The starting design is an antibody Fv, a heavy-chain and light-chain variable domain pair, and its target is a response regulator transcription factor from Chloroflexota (the sequence may be just one domain of it). Here are the sequences, with residues numbered sequentially along each chain.

Target: MARAEAVLRRVKGKVQQVLTRGAITLNETTGAVTVDDEPVALSQAQMALLATFMRHPNQVLTREQLISLTFSNDFEGFDRAIDSQIARLRKQINRDGREPIQTVYGAGYRFVSEDA

Starting design: VH: EVQLQESGPSLVKPSQTLSLTCSVTGDSVTNVIWSWIRKFPGNKLEYMGYIFGDILTFYHPSLKSRISITRDTSKNQYYLQLNSVTTEDTATYYCARFDFDYWGQGTSVTVSS VL: DIVLTQSPATLSVTPGDSVSLSCRASQSVDDELHWYQQKSHESPRLLIKYASELSSGIPSRFSGSGSGTDFTLSINSVETEDFGMYFCQQDYSQVNTFGGGTKLEIK

Everything below, from the structures to whether an edit helps or hurts binding, is computed, and nobody has checked any of it at the bench.

In the starting model, both chains sit over the target's Q44–A48 stretch. Heavy-chain CDR-H1 reaches target S68–N73, with N31 hydrogen-bonding through its side chain to N73 and to the backbone of S68. CDR-H2 covers the middle: F52 rests against target A48 and T70, Y50 against Q44, and I55 and L56 against E28. In CDR-H3, F98 meets target A45, F71 and F78. The light-chain contributes acids, with D31 and E32 pairing with target R88 and D30 with K91, while Q94 hydrogen-bonds to G31 and L42. This is the first template, and each mutant below is compared with whichever template is current.

The first mutant combines heavy-chain F52Y in CDR-H2 with light-chain Y50F in CDR-L2. The model suggests that this pair leaves affinity for the target far lower than before, so the template stays as it is. In the template, F52 lies against target A48 and T70, while light-chain Y50 hydrogen-bonds to target Q85 and covers R88. Neither replacement settles into a position that can be read reliably. A plausible reason is polarity: F52Y adds a hydroxyl to a nonpolar contact, and Y50F removes the one available to Q85. The two effects can't be separated here.

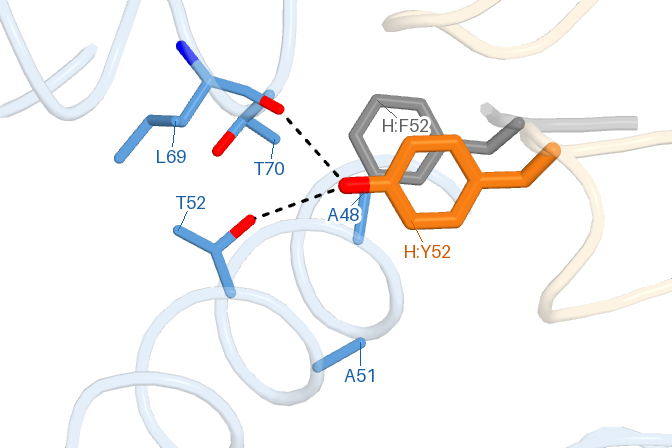
Heavy-chain F52Y, with the old side chain in gray, the new one in orange, and target residues A48, A51, T52, L69 and T70 in blue. Throughout, dashed lines are the polar contacts of just the one model drawn; the text counts only contacts that most of the models share.

Next is heavy-chain F98G, a single edit in CDR-H3. The F98G variant of this binder is predicted to be a weaker binder than the running best, and the template is kept. F98 is the aromatic residue that touches target A45, F71 and F78. Glycine has no side chain to replace it, and the model doesn't place it with confidence. The likely cost is the loss of nonpolar surface against two target phenylalanines and an alanine.

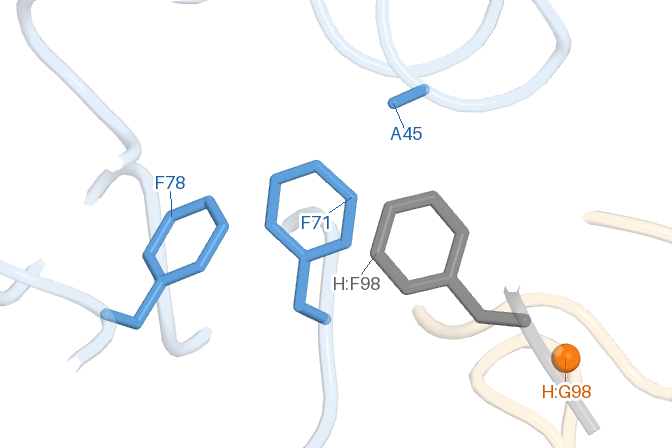
Heavy-chain F98G, shown with target residues A45, F71 and F78.

Another mutant carries heavy-chain F52L in CDR-H2 and light-chain D91S in CDR-L3. Following F52L and D91S, this binder is expected to bind the target less tightly, so neither edit is carried forward. F52 starts out against target A48 and T70, and D91 against target S43. The modelled positions of L52 and S91 are both too uncertain to interpret. Leucine is still nonpolar but lacks the aromatic ring, which may leave the A48/T70 contact less well covered. With D91S alongside, that remains a guess.

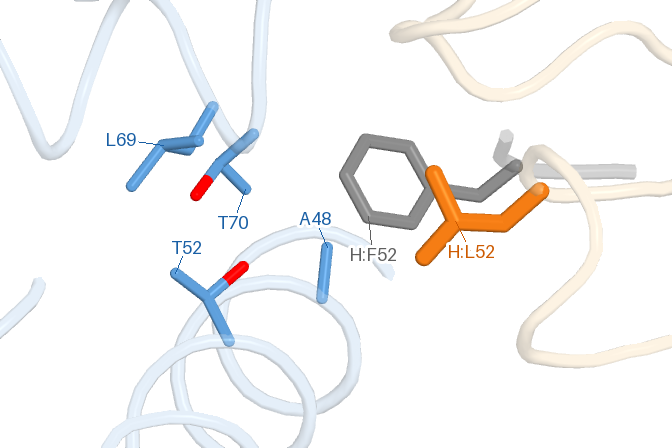
Heavy-chain F52L, shown with target residues A48, T52, L69 and T70.

Heavy-chain F58D changes the far end of CDR-H2. The model suggests that F58D leaves affinity for the target much lower than before, and the template doesn't change. That is a big effect for a residue that only grazes target T30. The aspartate has no dependable modelled position, so the contacts explain little. One inference is that a negative charge is poorly suited to a spot that held a large nonpolar ring.

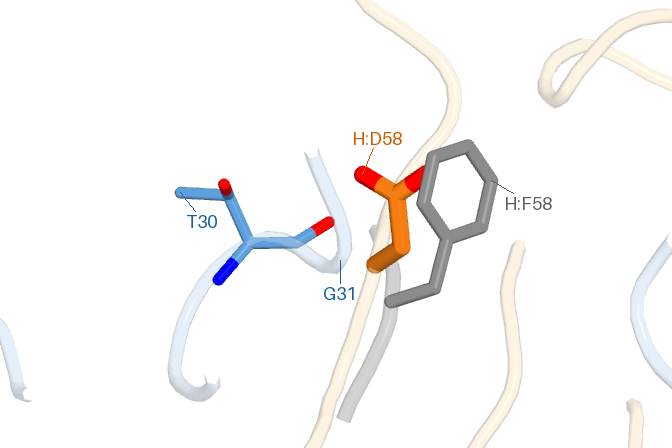
Heavy-chain F58D, shown with target residues T30 and G31.

Light-chain E32D is a conservative edit in CDR-L1. The E32D variant of this binder is predicted to be a weaker binder than the running best, so E32 stays. In the template, E32 forms a salt bridge with target R88 and a hydrogen bond to Q46. Aspartate keeps the charge but has a shorter side chain, and its placement in the model is unclear. Since the charge is unchanged, lost reach is the simplest explanation.

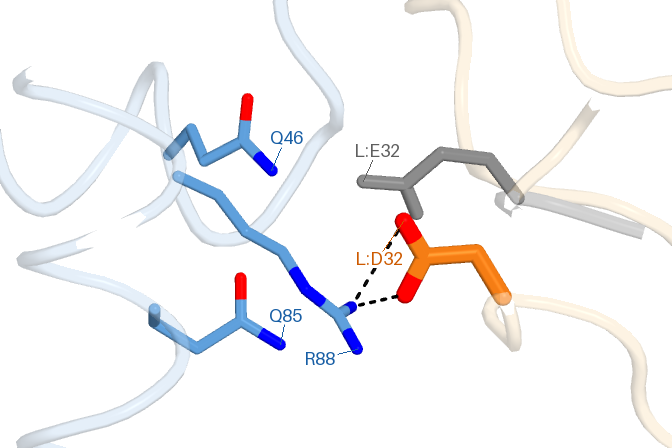
Light-chain E32D, shown with target residues Q46, Q85 and R88.

The next mutant makes two heavy-chain edits, N31R in CDR-H1 and I55T in CDR-H2. Following N31R and I55T, this binder is predicted to bind the target more tightly, and both edits go into the template. N31 had hydrogen bonds to target N73 and the S68 backbone. R31 gives up N73, but its side chain now hydrogen-bonds to the backbones of S68 and F71 and lies against S72. I55 only rested on target E28, whereas T55 hydrogen-bonds to E28 and also touches Q17. Heavy-chain R97 gains contact with S72, while F98 loses F78. Polar side chains seem to suit these polar surroundings, but nothing here says which edit matters more.

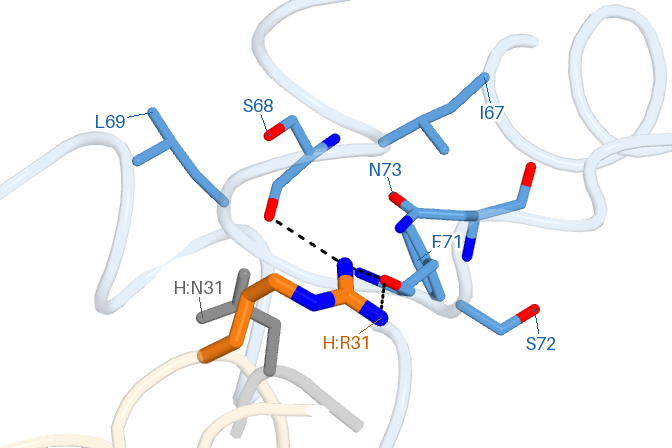
Heavy-chain N31R, shown with target residues I67, S68, L69, F71, S72 and N73.

Heavy-chain D99G is a single edit in the middle of CDR-H3. The model suggests that D99G leaves affinity for the target much higher than before, and G99 joins the template. The contacts don't explain it: neither D99 nor G99 has a lasting contact with the target, and heavy-chain R97 even loses its touch on S72. Glycine is smaller, uncharged and more flexible, so the benefit may come from the loop itself, but that is only an inference.

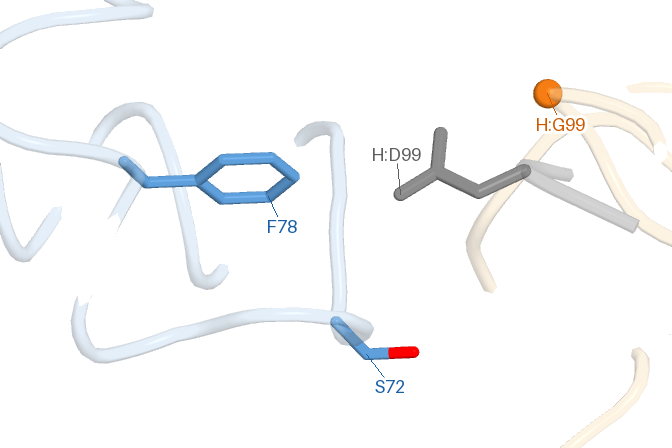
Heavy-chain D99G, shown with target residues S72 and F78.

The following mutant pairs heavy-chain R31M in CDR-H1 with light-chain N96D in CDR-L3. The variant with R31M and N96D is predicted to be a much weaker binder than the running best, so the template keeps R31 and N96. By this point R31 has only light contact with target S68 and S72, and M31 moves onto L69. D96 keeps the hydrogen bond to target Q44 that N96 had. The visible damage is next door, where light-chain D91 loses its contacts with S43 and Q44. That outweighs new light-chain contacts from D30 to R88 and from E32 to Q85, at least in the prediction. An extra negative charge in CDR-L3 may be disruptive, though R31M could equally be to blame.

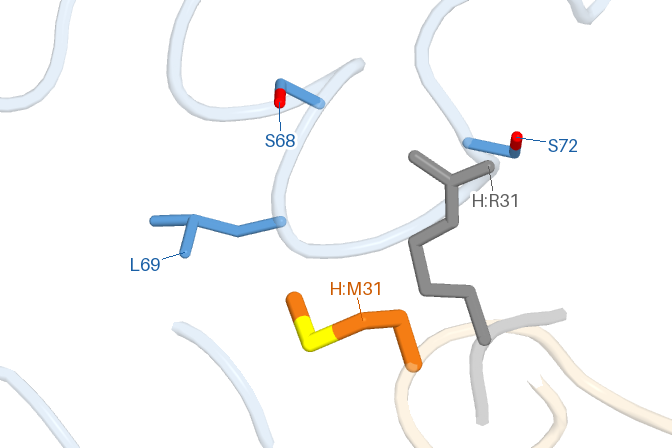
Heavy-chain R31M, shown with target residues S68, L69 and S72.

Now heavy-chain F52W in CDR-H2 comes together with light-chain E32V in CDR-L1. Following F52W and E32V, this binder is expected to bind the target far less tightly, and the template is unchanged. On paper W52 does well: it keeps F52's contacts with target A48, A51 and T70, then adds R55 and a hydrogen bond to the T70 backbone. V32, however, has no charge to pair with target R88, where E32 had a salt bridge. Light-chain Q94 also loses a backbone hydrogen bond to Q44, and heavy-chain T55 loses Q17. The missing charge pair is a reasonable suspect, but the bulk of tryptophan can't be ruled out.

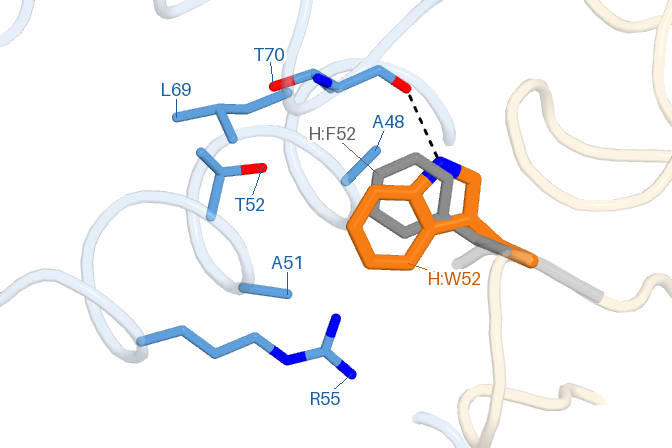
Heavy-chain F52W, shown with target residues A48, A51, T52, R55, L69 and T70.

Heavy-chain V32L in CDR-H1 is tried with light-chain Q94H in CDR-L3. The model suggests that V32L and Q94H together leave affinity for the target lower than before, so both original residues remain. L32 touches the same target residues as V32, F71 and S72. At position 94, the glutamine side chain hydrogen-bonds to the backbone of target G31, and histidine gives that up for the backbone of L42. Heavy-chain T57 loses its own backbone hydrogen bond with G31 too. Histidine's different shape and polarity may be a poorer match here, but the pairing leaves that open.

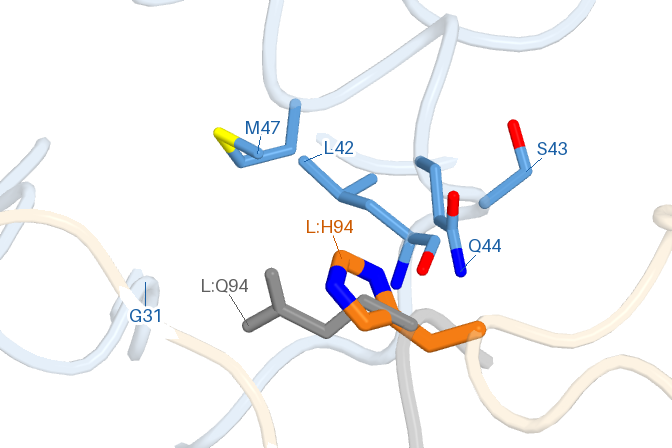
Light-chain Q94H, shown with target residues G31, L42, S43, Q44 and M47.

The same light-chain position changes again in a mutant with heavy-chain R31L and light-chain Q94E. The variant with R31L and Q94E is predicted to be a far weaker binder than the running best, and the template is retained. L31 brushes against target S68 through F71 without a firm hold. E94 keeps only the backbone pairing with L42, losing its links to G31, Q44 and M47, and light-chain D91 lets go of S43 and Q44 as well. Replacing a neutral amide with a negative charge probably doesn't help, though R31L also removes a positive one.

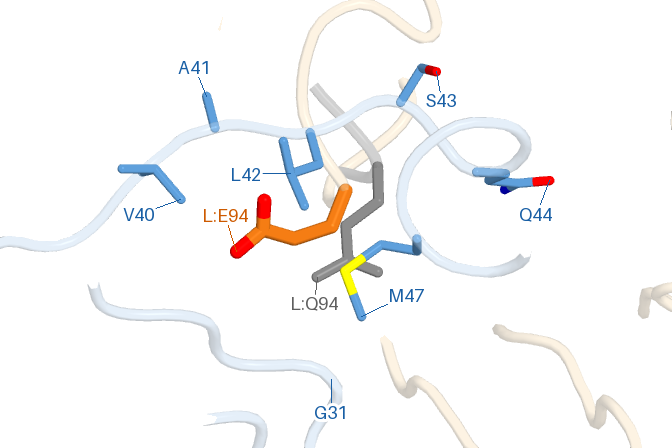
Light-chain Q94E, shown with target residues G31, V40, A41, L42, S43, Q44 and M47.

Two CDR-H3 edits come next, heavy-chain F98S and D101E. Following F98S and D101E, this binder is predicted to bind the target about as tightly as the running best, so the template isn't replaced. S98 loses F98's contacts with target Q44, A45 and F71. Meanwhile D101, which sat near the like-charged target D74, becomes E101, which hydrogen-bonds to the G77 backbone. The new contact may offset the lost aromatic one, but neither edit is tested alone on this template.

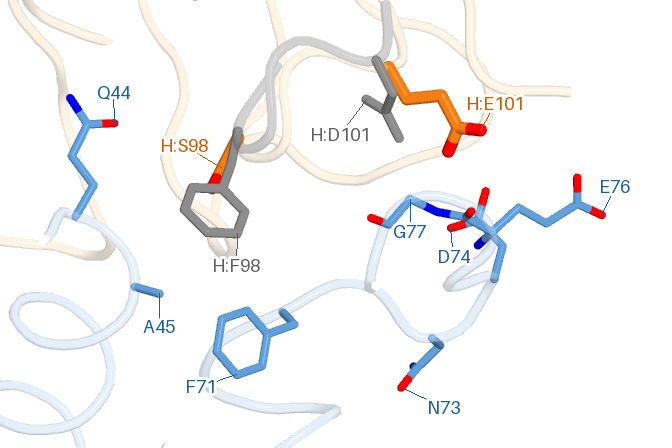
Heavy-chain F98S and D101E, shown with target residues Q44, A45, F71, N73, D74, E76 and G77.

Light-chain S93T is a small edit in CDR-L3. The model suggests that S93T leaves affinity for the target roughly where it was, and S93 stays in the template. Serine and threonine both skim target A41, L42 and S43 without a firm contact. Threonine adds just one methyl group and keeps the hydroxyl, so a small effect is unsurprising.

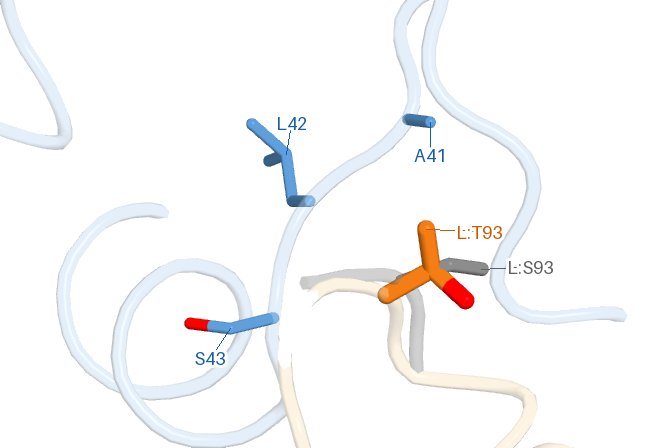
Light-chain S93T, shown with target residues A41, L42 and S43.

Heavy-chain V32N in CDR-H1 is combined with heavy-chain D101V in CDR-H3. The variant with V32N and D101V is predicted to be a stronger binder than the running best, and both edits enter the template. V32 only rested against target F71 and S72. N32 still touches F71, hydrogen-bonds to S72, and pairs backbone to backbone with T70. D101 sat close to target D74, an acid facing an acid, while V101 lies against E76. Light-chain E32 loses its salt bridge with R88 in this model. Added polar contact at 32 and a removed like charge at 101 both make sense as reasons, but their shares are unknown.

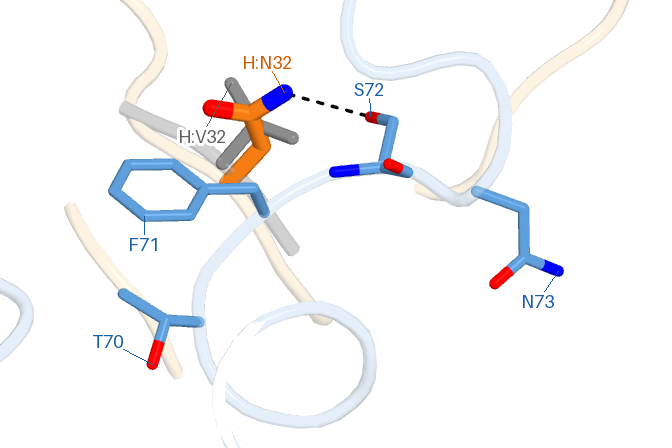
Heavy-chain V32N, shown with target residues T70, F71, S72 and N73.

Heavy-chain F58M in CDR-H2 is then paired with light-chain D91S in CDR-L3. Following F58M and D91S, this binder is expected to bind the target about as tightly as the running best, so the template stands. M58 grazes target T30 as F58 did, and also Q44. D91's side chain hydrogen-bonds to the Q44 backbone, whereas S91 sits against F78 instead. Methionine keeps position 58 nonpolar, which may be why this edit is tolerated.

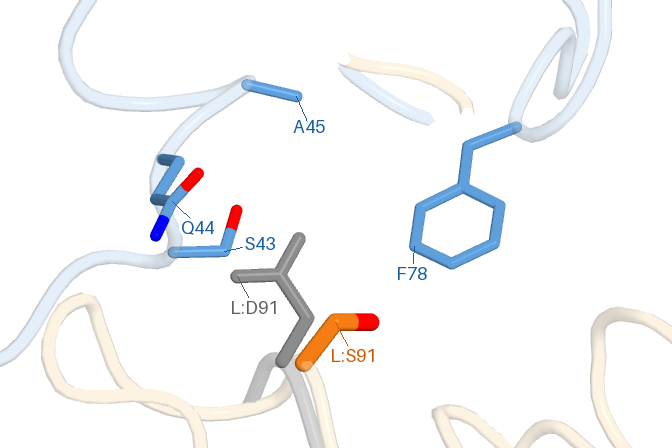
Light-chain D91S, shown with target residues S43, Q44, A45 and F78.

Another two-chain mutant has heavy-chain Y59L in CDR-H2 and light-chain Y92E in CDR-L3. The model suggests that Y59L and Y92E leave affinity for the target about where it was, and neither is adopted. Y59 and L59 both make only passing contact with target T29 and T30. Y92 pairs with S43 through its backbone, and E92 loosens that to a light touch on L42 and S43. Neither original side chain has a strong contact to lose, which fits the flat result.

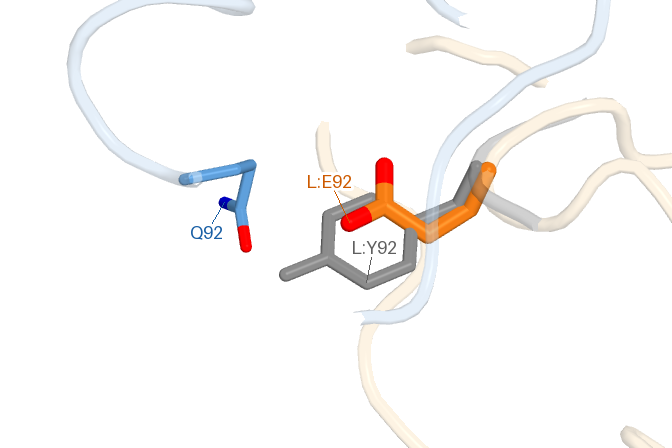
Light-chain Y92E, shown with target residue Q92.

Heavy-chain F52M returns to the center of CDR-H2 as a single edit. The F52M variant of this binder is predicted to be no different from the running best in binding, so F52 is kept. M52 stays on target A48 and picks up M47, but loses A51 and T70. Nearby, heavy-chain Y47 loses its contact with Q44, and T55 swaps its looser contacts with Q17 and E28 for a hydrogen bond to Q17. Methionine is nonpolar and flexible, which may let it fill much of the same space.

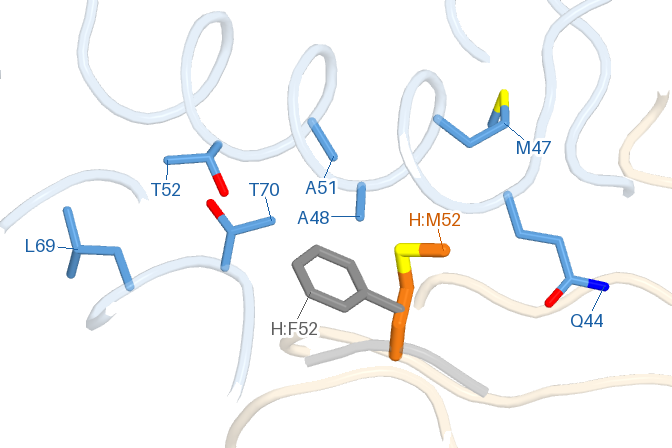
Heavy-chain F52M, shown with target residues Q44, M47, A48, A51, T52, L69 and T70.

Finally, heavy-chain Y50W enlarges an aromatic residue in CDR-H2. Following Y50W, this binder is predicted to bind the target less tightly, and Y50 remains. W50 keeps contact with target Q44 and adds M47. Light-chain E32 also regains a salt bridge with R88. Against that, light-chain Q94 loses both its backbone hydrogen bond to Q44 and its contact with that side chain. The larger ring may crowd the light-chain out of a shared spot.

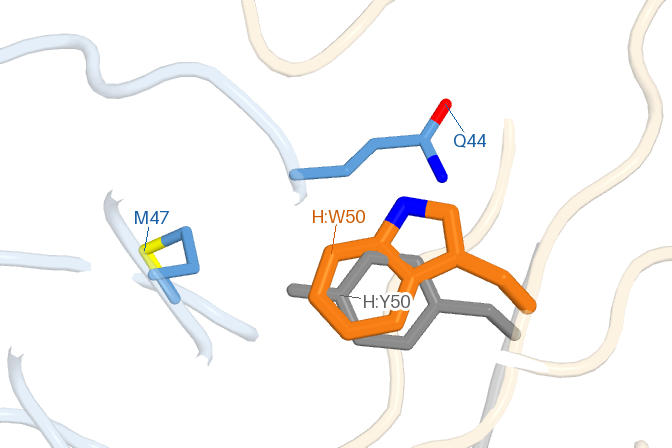
Heavy-chain Y50W, shown with target residues Q44 and M47.

So the best design overall is the template with five heavy-chain edits, N31R, V32N, I55T, D99G and D101V, and an unchanged light-chain. It is predicted to bind far more strongly than the starting design.

Final design: VH: EVQLQESGPSLVKPSQTLSLTCSVTGDSVTRNIWSWIRKFPGNKLEYMGYIFGDTLTFYHPSLKSRISITRDTSKNQYYLQLNSVTTEDTATYYCARFGFVYWGQGTSVTVSS VL: DIVLTQSPATLSVTPGDSVSLSCRASQSVDDELHWYQQKSHESPRLLIKYASELSSGIPSRFSGSGSGTDFTLSINSVETEDFGMYFCQQDYSQVNTFGGGTKLEIK

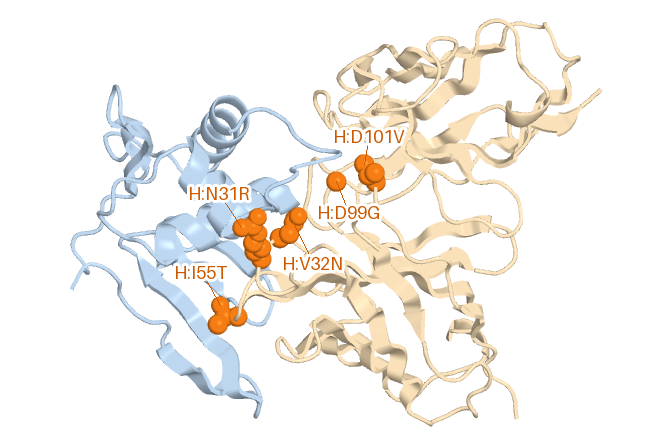
The whole final complex, with the target in pale blue, the binder in pale orange, and the side chains that differ from the start as orange spheres.

What does this target want from a binder? The predictions favor a nonpolar core from the heavy-chain. At position 52, phenylalanine works against target A48, A51 and T70, and methionine holds level. Leucine, tyrosine and tryptophan all did worse, but each came with a second edit. Position 50 favors tyrosine over the larger tryptophan. Position 98 favors an aromatic over glycine, although serine broke even alongside D101E. Position 58 should stay nonpolar: aspartate is costly, while methionine was tolerated in a pair.

Around that core, polar side chains look better. N32 and T55 find partners at target T70 and S72, and at Q17 and E28. R31 is also worth keeping, since methionine and leucine there both appeared in much weaker mutants. All of these were tested only in pairs. G99 has the clearest individual support, even though its contacts don't say why.

Charge needs care. Target D74, E76 and D79 form an acidic stretch, so the predictions lean against heavy-chain acids facing it. In the final model R97 pairs with D74, and light-chain K49 with D79. The light-chain acids D30, D31 and E32 belong opposite target R80 and R88, and at 32 glutamate beats the shorter aspartate. In CDR-L3, keep Q94 for its links to G31, L42 and Q44, as histidine and glutamate both came with losses, again in pairs. Position 93 is forgiving, and 92 probably is too, so neither looks like the place to seek large gains.